The target is a PQQ-binding-like beta-propeller repeat protein from Actinomycetes, or possibly one domain of it. Its site consists mostly of beta strands, with a few adjoining loop residues, and the binder is an antibody Fv. All structures and binding effects described here are predicted by computation, and none has been measured in a laboratory.

Target sequence: MGKRTLSSPTVSDGVVYVGGGDRHLYAVNGPTGKQRWKFATGGAVYSTPAVSDGVVYVGSEDGYLHAVTR

Starting design: VH: QVQLVQSGAEVKKPGSSVKVSCKASGGSFRHYIISWVRQAPGQGLEWMGWIIPVLSKTNYAQKFQGRVIITADESSNTAYMELNSLKSEDTAVYYCAKQDGIRPPDYRGELKNALDIWGQGTMVTVSS VL: DIVLTQTPLSLPVSLGDQASISCRSSQSLLTGNGDNHLHWYLQKPGQSPKLLIYKASNRDSGVPDRFSGSGSGTDFTLKISRVEAEDLGVYFCSQSIFGRPVTFGAGTKLELK

Structure prediction before any mutation:
């Protein structure tokens, strides 16, 4: 993936959260690099994810703020 | 079912500050997006900024940057808007409003992404 | 900021008339998922604004079906098929796309002739 297709990442409890121009938010295990899951939105995900109480918050170019359980 | 109730009218002198409260009942306050919007007498609506209580994250309109402080207290389900260095031009009704725009986990329904619930408004009069 | 231009600014009517209000956006409000993020509010005298139509064409709960919204991208219309006395007041269009400053049109005053 090129740099311009990803958001700034956020690391929480060993998991890396990053958005992409492919309209997804990714959760990746930091130590192993394995994808834990991906979450689809209606637009590109370039905002820096925020994490609070086990929930990941990310803005999308679909015009919404998404809340995703880890 | 969600209601937003604001603090009462205030009369202020130029150069002072005002802090208006907005108490939410019903629903999940911490996951709201709470906007503050003002309306001078006989004028239109002017967005001032919002807060996302769960993240303590704010965004201010450029016009108010440096004069407005928006905060939230999750323990009392209350948002606050403080406007500093008041001038006569700040005489207005100040509204809080909830935006229906956070897509919850596992939610597949349609969101409005609109300011769907408004407080009753707080008149702030700035005069010498 | 996204500028919303409403026309007309004043709309005199008789009860029972059809009314039509335009809102034009300086940037497209259509996002990649097909949503048009344009909303309509009514503010009756002495009251807070109330949501009527969200995302261009969806009536909010309890809004009579004489209200309809249409349009896409940059051009939007609110229509009232038969004006009733409780419909008088100021109509605002607005957008609240997350990540952008919220903006409002200047308002259209619907009033009796």
């Amino acid at each position: 993936m090129g740099k311009r297709t990803l958001s700034s990442p956020t690391v929480s409890d060993g998991v890396v959260y990053v958005g992409g121009g492919d309209r997804h938010l990714y959760a990746v295990n930091g130590p192993t690099g394995k994808q834990r899951w991906k979450f689809a939105t209606g637009g590109a995900v370039y905002s820096t994810p925020a994490v609070s109480d086990g929930v990941v918050y990310v803005g999308s170019e679909d015009g919404y703020l998404h809340a995703v359980t880890r | 079912q969600v209601q937003l109730v604001q603090s009462g009218a205030e009369v202020k002198k130029p150069g002072s500050s005002v802090k208006v409260s907005c108490k939410a009942s019903g629903g999940s306050f911490r996951h709201y997006i709470i906007s503050w919007v003002r309306q001078a007498p006989g004028q239109g609506l002017e967005w001032m900024g919002w807060i996302i209580p769960v993240l303590s994250k704010t965004n201010y309109a450029q016009k108010f940057q440096g004069r407005v402080i928006i905060t939230a207290d999750e323990s009392s389900n209350t948002a606050y808007m403080e406007l500093n260095s008041l001038k006569s031009e700040d005489t207005a009704v100040y509204y809080c409003a909830k935006q229906d725009g956070i897509r919850p986990p596992d939610y597949r329904g349609e969101l409005k992404n609109a300011l769907d619930i408004w407080g009753q408004g707080t008149m702030v009069t700035v005069s010498s | 900021d996204i500028v919303l231009t409403q026309t007309p600014l004043s709309l005199p009517v008789s009860l029972g008339d059809q009314a039509s209000i335009s809102c034009r956006s300086s940037q497209s409000l259509l996002t990649g998922n097909g949503d048009n993020h344009l909303h309509w509010y009514l503010q009756k005298p002495g009251q807070s604004p109330k949501l009527l139509i969200y995302k261009a064409s969806n009536r909010d709960s309890g809004v009579p079906d004489r209200f309809s919204g249409s349009g896409s991208g940059t051009d939007f219309t609110l229509k009232i098929s038969r004006v009733e006395a409780e419909d008088l007041g100021v109509y605002f269009c607005s957008q609240s796309i997350f990540g952008r400053p919220v903006t409002f049109g200047a308002g259209t005053k619907l009033e009796l002739k």

Numbering runs sequentially along each chain, and residues without a heavy-chain or light-chain label belong to the target. In the starting design, heavy-chain CDR3 pairs its backbone with Leu65 and Ala67, while heavy-chain CDR1 and CDR2 cover Tyr57. Both antibody chains gather around Tyr64 and form hydrogen bonds to the backbone just before it, at Asp62 and Gly63.

The first candidate changes light-chain threonine 31 to asparagine, and given this substitution, binding is expected to be diminished relative to the starting design. Either CDR1 residue rests against Asp62 and hydrogen-bonds to its backbone. Light-chain Gly32 even gains a backbone hydrogen bond with Gly42, and light-chain His37 gains contact with Gly63, so the contacts do not explain the decline.

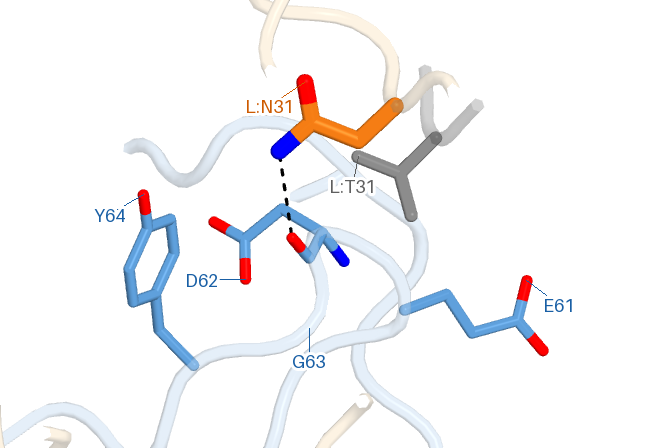
Light-chain threonine 31 to asparagine is shown near Glu61, Asp62, Gly63 and Tyr64, with the old side chain gray, the new one orange and the target's residues blue. These views use one predicted model apiece and draw its polar contacts as dashes; the discussion ignores those that don't recur across predictions.

The next candidate combines heavy-chain leucine 55 to alanine with heavy-chain glycine 101 to histidine. The predicted effect on affinity is strongly detrimental. In CDR2, leucine covers Ala50 and Tyr57, whereas the short alanine only grazes Ala50. In CDR3, histidine loses glycine's backbone hydrogen bond with Leu65 and makes only marginal contact from Gly63 to Leu65. Lost hydrophobic cover, disturbed backbone pairing or both could be responsible.

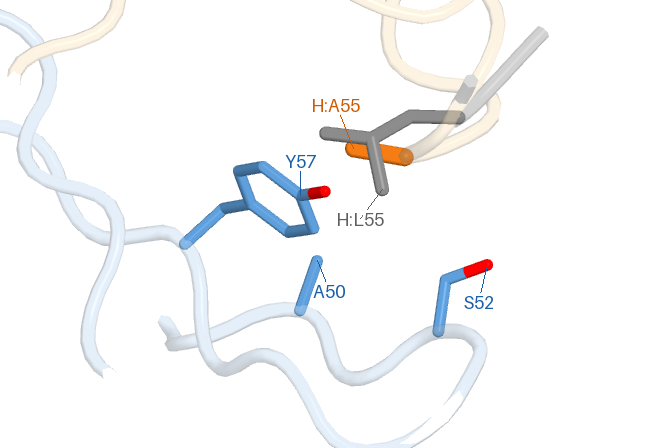
Heavy-chain leucine 55 to alanine is shown beside Ala50, Ser52 and Tyr57.

Heavy-chain arginine 30 to leucine and heavy-chain leucine 55 to isoleucine, placed together in the starting design, seem inconsequential for predicted binding. Isoleucine preserves the hydrophobic contact with Ala50 and Tyr57, and heavy-chain Ile52 now reaches Leu65. The CDR1 arginine's salt bridge with Asp53 disappears, suggesting that it is either dispensable or compensated for. Neither substitution is kept.

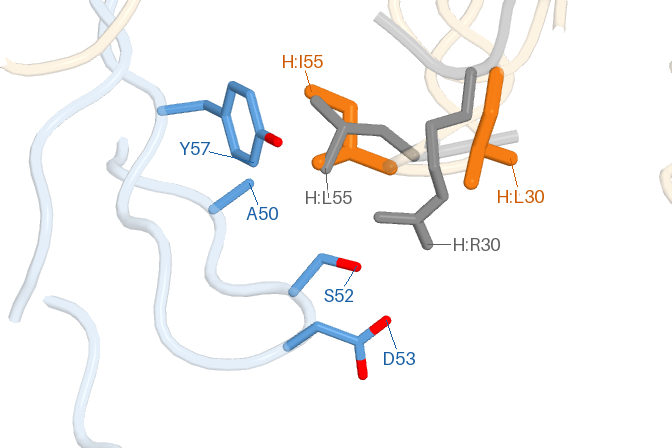
Heavy-chain leucine 55 to isoleucine and arginine 30 to leucine appear with Ala50, Ser52, Asp53 and Tyr57.

As far as modelled binding goes, heavy-chain asparagine 113 to threonine is detrimental. This CDR3 asparagine lies against Tyr64 and hydrogen-bonds to the backbone of Gly63. Threonine retains the contact with Tyr64 but loses the bond, probably because its hydroxyl cannot reach as far as the amide.

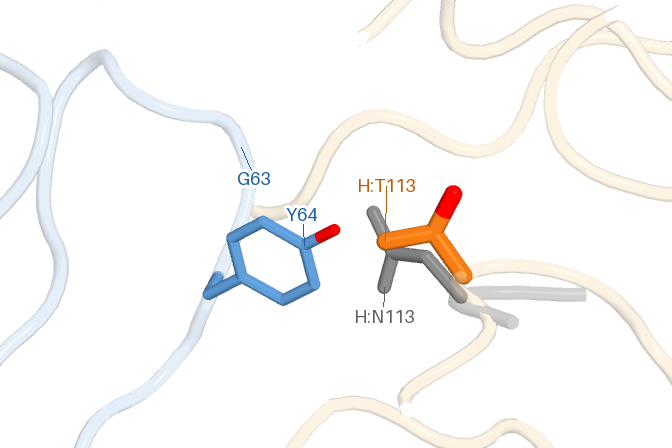
Heavy-chain asparagine 113 to threonine is shown with Gly63 and Tyr64.

Heavy-chain arginine 30 to tyrosine is evaluated next, and the computed call is neutral. Tyrosine gives up the salt bridge with Asp53 and finds no lasting partner, while neighbouring heavy-chain His31 loses both its hydrogen bond and its packing with Tyr57. These interactions apparently contribute little, as is common for polar contacts that compete with water. The starting design remains the best so far.

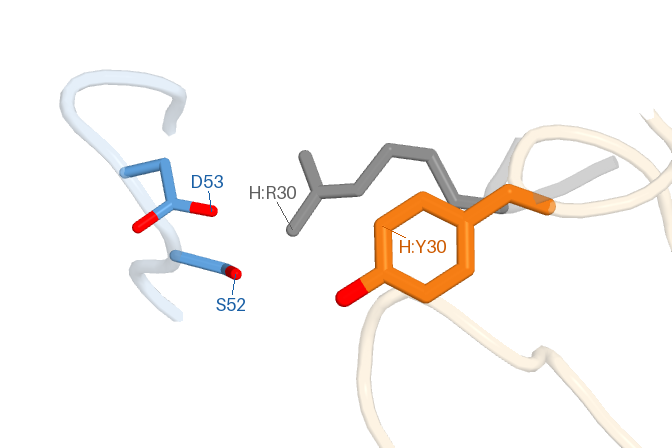
Heavy-chain arginine 30 to tyrosine is drawn near Ser52 and Asp53.

In silico, the candidate carrying heavy-chain valine 54 to leucine and heavy-chain leucine 55 to tyrosine declines sharply in affinity. Both larger CDR2 residues still meet Tyr57, and the tyrosine also meets Ala50, but heavy-chain His31 no longer rests on Tyr57. Crowding around that ring is plausible, though the two substitutions cannot be judged separately.

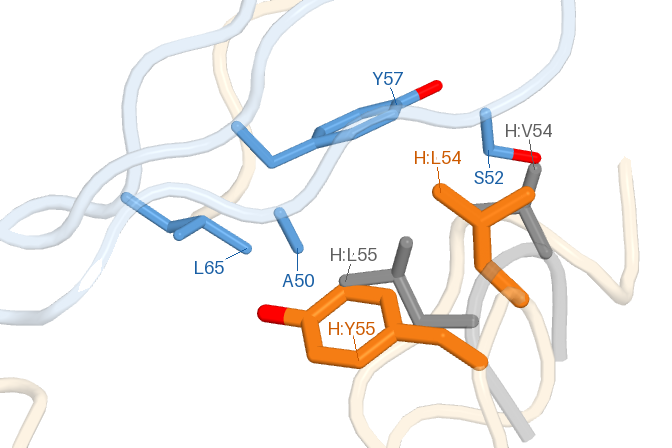
Heavy-chain leucine 55 to tyrosine and valine 54 to leucine appear with Ala50, Ser52, Tyr57 and Leu65.

Given heavy-chain leucine 55 to tryptophan alone, binding is expected to weaken. The indole keeps leucine's contacts with Ala50 and Tyr57 and extends to Leu65. Touching more of the target is not necessarily fitting it better, and this patch may suit a compact aliphatic side chain more than a broad, rigid ring.

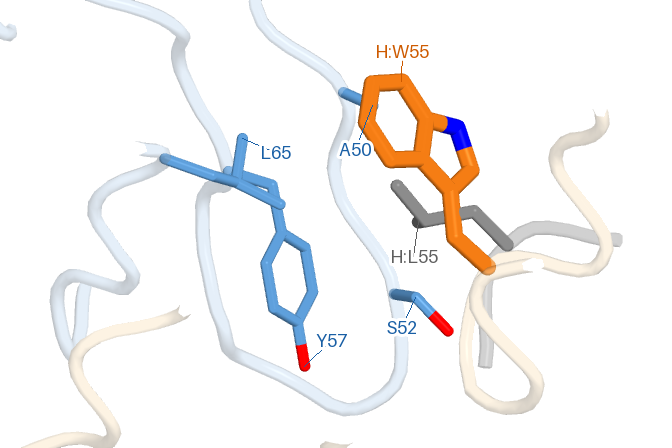
Heavy-chain leucine 55 to tryptophan is shown against Ala50, Ser52, Tyr57 and Leu65.

Another candidate pairs heavy-chain leucine 55 to phenylalanine with light-chain threonine 31 to isoleucine. The modelled effect on affinity is severely detrimental. Phenylalanine maintains contact with Ala50 and Tyr57, while isoleucine stays against Asp62 but has no hydroxyl to bond with its backbone. The result is consistent with a poor aromatic fit in heavy-chain CDR2, although the missing light-chain hydrogen bond may also matter.

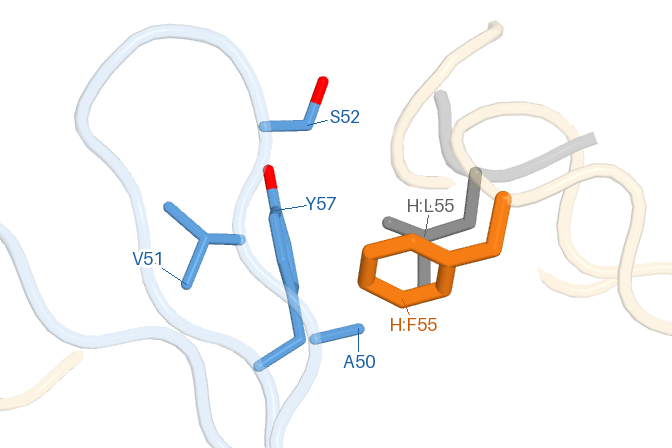
Heavy-chain leucine 55 to phenylalanine is drawn with Ala50, Val51, Ser52 and Tyr57.

It seems that light-chain phenylalanine 98 to methionine, placed in the best design so far, is unfavorable to predicted binding. This CDR3 phenylalanine lies against Gly59, Tyr64 and Leu65 and shares a backbone hydrogen bond with Gly63. Methionine preserves most of that, but its packing shifts from Gly59 to Gly63. A flexible chain may fill the space less well than a flat ring.

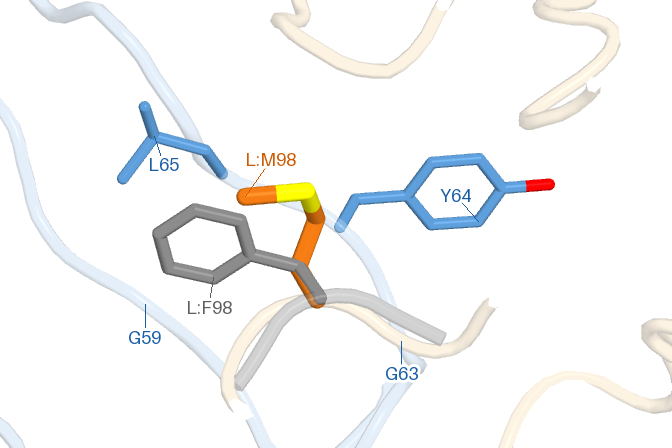
Light-chain phenylalanine 98 to methionine is shown among Gly59, Gly63, Tyr64 and Leu65.

Where computed binding is concerned, light-chain phenylalanine 98 to leucine is detrimental. The backbone bond and the contacts with Tyr64 and Leu65 survive, but Gly59 is again out of reach. Glycine leaves backbone exposed for a ring to lie on, which may be why hydrophobicity alone is insufficient here.

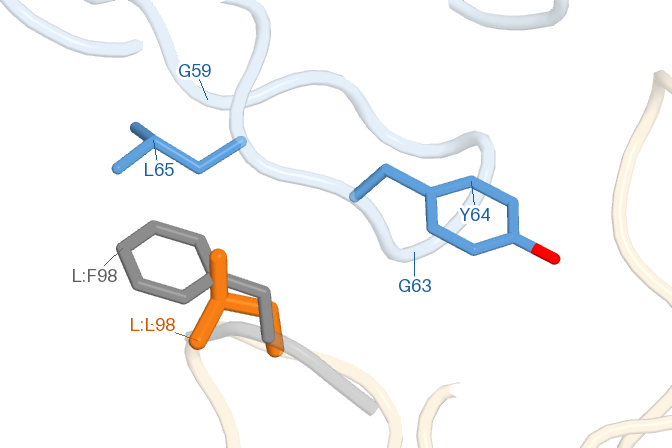
Light-chain phenylalanine 98 to leucine appears with Gly59, Gly63, Tyr64 and Leu65.

Heavy-chain leucine 111 to methionine is assessed for its effect on binding, and the prediction is neutral. Both CDR3 side chains lean on Tyr64, so this contact appears to tolerate a different hydrophobic shape of similar size. The substitution is not carried forward.

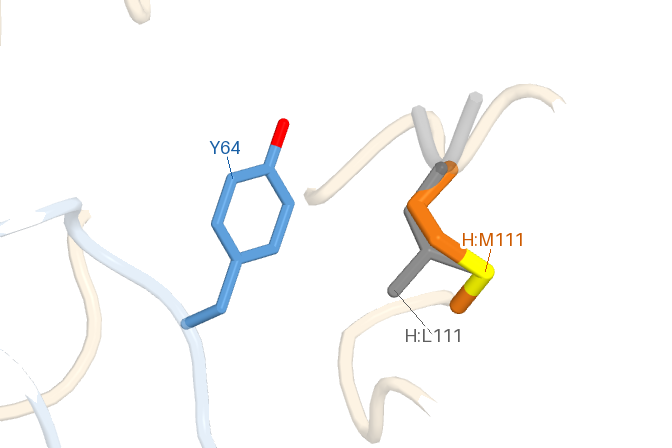
Heavy-chain leucine 111 to methionine is shown beside Tyr64.

With heavy-chain histidine 31 to tryptophan, affinity improves in silico over the starting design. The CDR1 histidine touches Tyr57 and hydrogen-bonds to it, whereas tryptophan drops the bond and spans Tyr57 and Ala67. Heavy-chain Ile52 gains contact with Leu65, while heavy-chain Arg30 loses its salt bridge and heavy-chain Pro105 leaves Val68. Broader nonpolar cover probably outweighs these losses. This candidate becomes the best design so far.

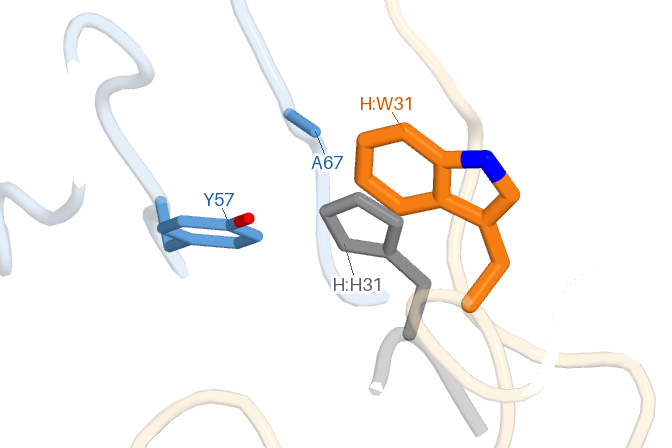
Heavy-chain histidine 31 to tryptophan is drawn with Tyr57 and Ala67.

Given heavy-chain asparagine 113 to isoleucine in that design, binding is expected to be greatly diminished. Like threonine, isoleucine contacts Tyr64 without hydrogen-bonding to the Gly63 backbone. Leaving a backbone polar group unpartnered beside a nonpolar side chain is a likely cost, and the beta branching shared by both replacements may add to it.

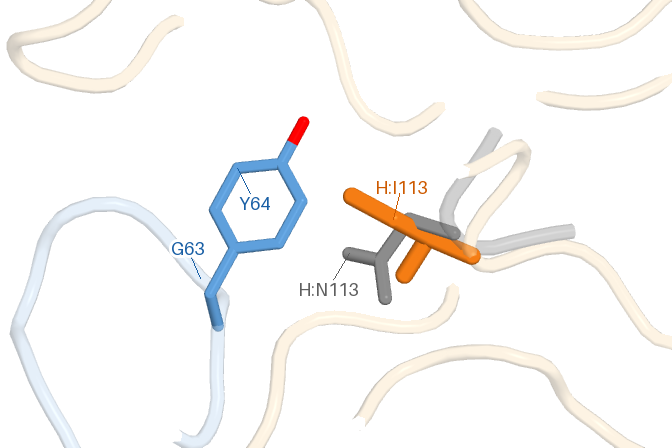
Heavy-chain asparagine 113 to isoleucine appears beside Gly63 and Tyr64.

The next candidate joins heavy-chain arginine 103 to tyrosine with light-chain aspartate 35 to asparagine. The predicted effect on affinity is beneficial. In heavy-chain CDR3, tyrosine retains arginine's backbone bonds with Leu65 and Ala67 and its contact with His66, and adds packing against Tyr64. In light-chain CDR1, asparagine loses aspartate's hydrogen bond to Tyr64 and only brushes it, while the backbone of heavy-chain Leu111 gains a bond to that residue. Aromatic packing, rearranged hydrogen bonding or the removal of charges could each help, and neither substitution is tested alone. Both are carried forward with heavy-chain Trp31.

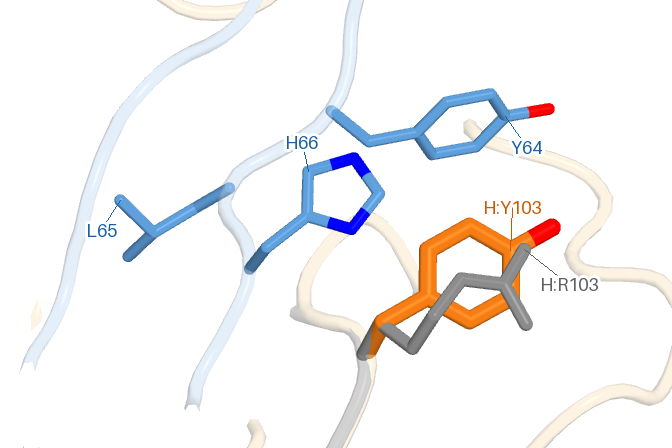
Heavy-chain arginine 103 to tyrosine is shown with Tyr64, Leu65 and His66.

Heavy-chain asparagine 113 to leucine and light-chain phenylalanine 98 to valine, placed in the best design so far, appear highly unfavorable to modelled binding. Both new side chains touch Gly63 and Tyr64, but the asparagine's bond to Gly63 and the phenylalanine's contact with Gly59 are gone. Light-chain Thr31 also loses its bond to the Asp62 backbone. Extra nonpolar contact around Gly63 seems a poor replacement, though each substitution's share is unknown.

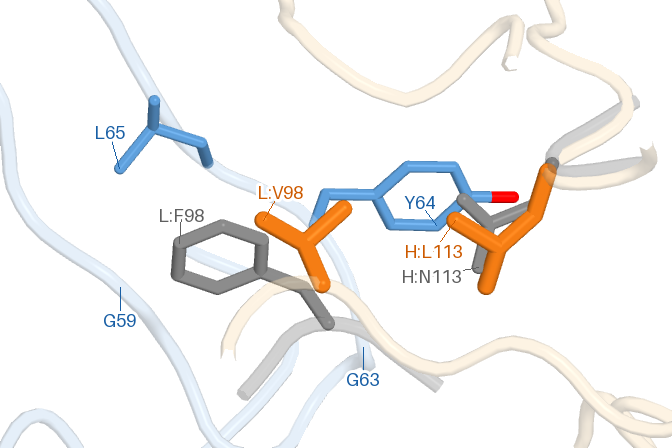
Light-chain phenylalanine 98 to valine and heavy-chain asparagine 113 to leucine appear with Gly59, Gly63, Tyr64 and Leu65.

As far as predicted binding goes, heavy-chain proline 104 to glutamate is detrimental. Either residue only skims Ala67, so the local contacts offer no explanation, although light-chain Thr31 loses a contact with Glu61 elsewhere. Proline may help by holding heavy-chain CDR3 in shape next to its paired backbone, and it is retained.

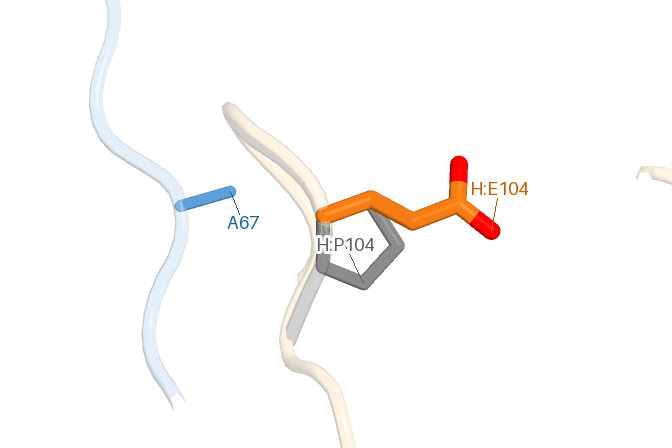
Heavy-chain proline 104 to glutamate is drawn near Ala67.

The best design overall carries heavy-chain histidine 31 to tryptophan, heavy-chain arginine 103 to tyrosine and light-chain aspartate 35 to asparagine. It is predicted to bind better than the starting design, and its interface is modelled with confidence.

Final design: VH: QVQLVQSGAEVKKPGSSVKVSCKASGGSFRWYIISWVRQAPGQGLEWMGWIIPVLSKTNYAQKFQGRVIITADESSNTAYMELNSLKSEDTAVYYCAKQDGIYPPDYRGELKNALDIWGQGTMVTVSS VL: DIVLTQTPLSLPVSLGDQASISCRSSQSLLTGNGNNHLHWYLQKPGQSPKLLIYKASNRDSGVPDRFSGSGSGTDFTLKISRVEAEDLGVYFCSQSIFGRPVTFGAGTKLELK

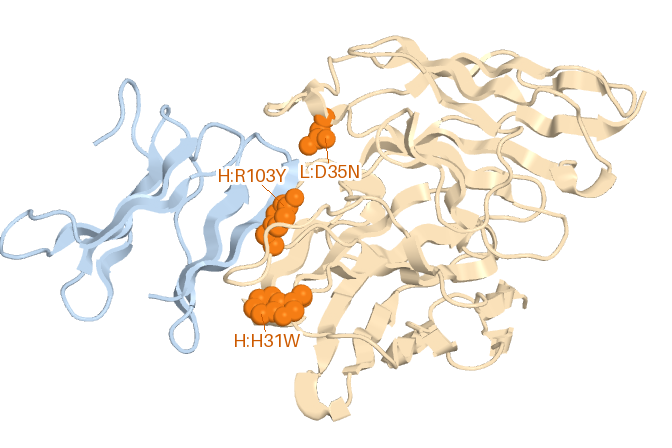
The whole final complex is shown with the target pale blue, the binder pale orange and the side chains that differ from the start as orange spheres.

The predictions favor a binder that pairs with the target's backbone and covers Tyr57 and Tyr64 with well-fitted side chains. Heavy-chain Gly101 and Tyr103 supply the pairing at Leu65 and Ala67, with proline preferred to glutamate at heavy-chain position 104. Around Tyr57, they favor tryptophan at heavy-chain position 31 and a medium aliphatic residue, leucine or isoleucine, at heavy-chain position 55. Around Tyr64, they favor heavy-chain Asn113 for its bond to Gly63, light-chain Phe98 for its reach to Gly59, and light-chain Thr31 beside Asp62. Heavy-chain Tyr103 and light-chain Asn35 are supported only as a pair.

The salt bridge from heavy-chain position 30 appears optional, and heavy-chain position 111 accepts leucine or methionine. The predictions argue against aromatic residues at heavy-chain position 55, aliphatic replacements for light-chain Phe98, and side chains at heavy-chain position 113 that give up the hydrogen bond. Shrinking heavy-chain Leu55 while enlarging heavy-chain Gly101 is also a combination to avoid.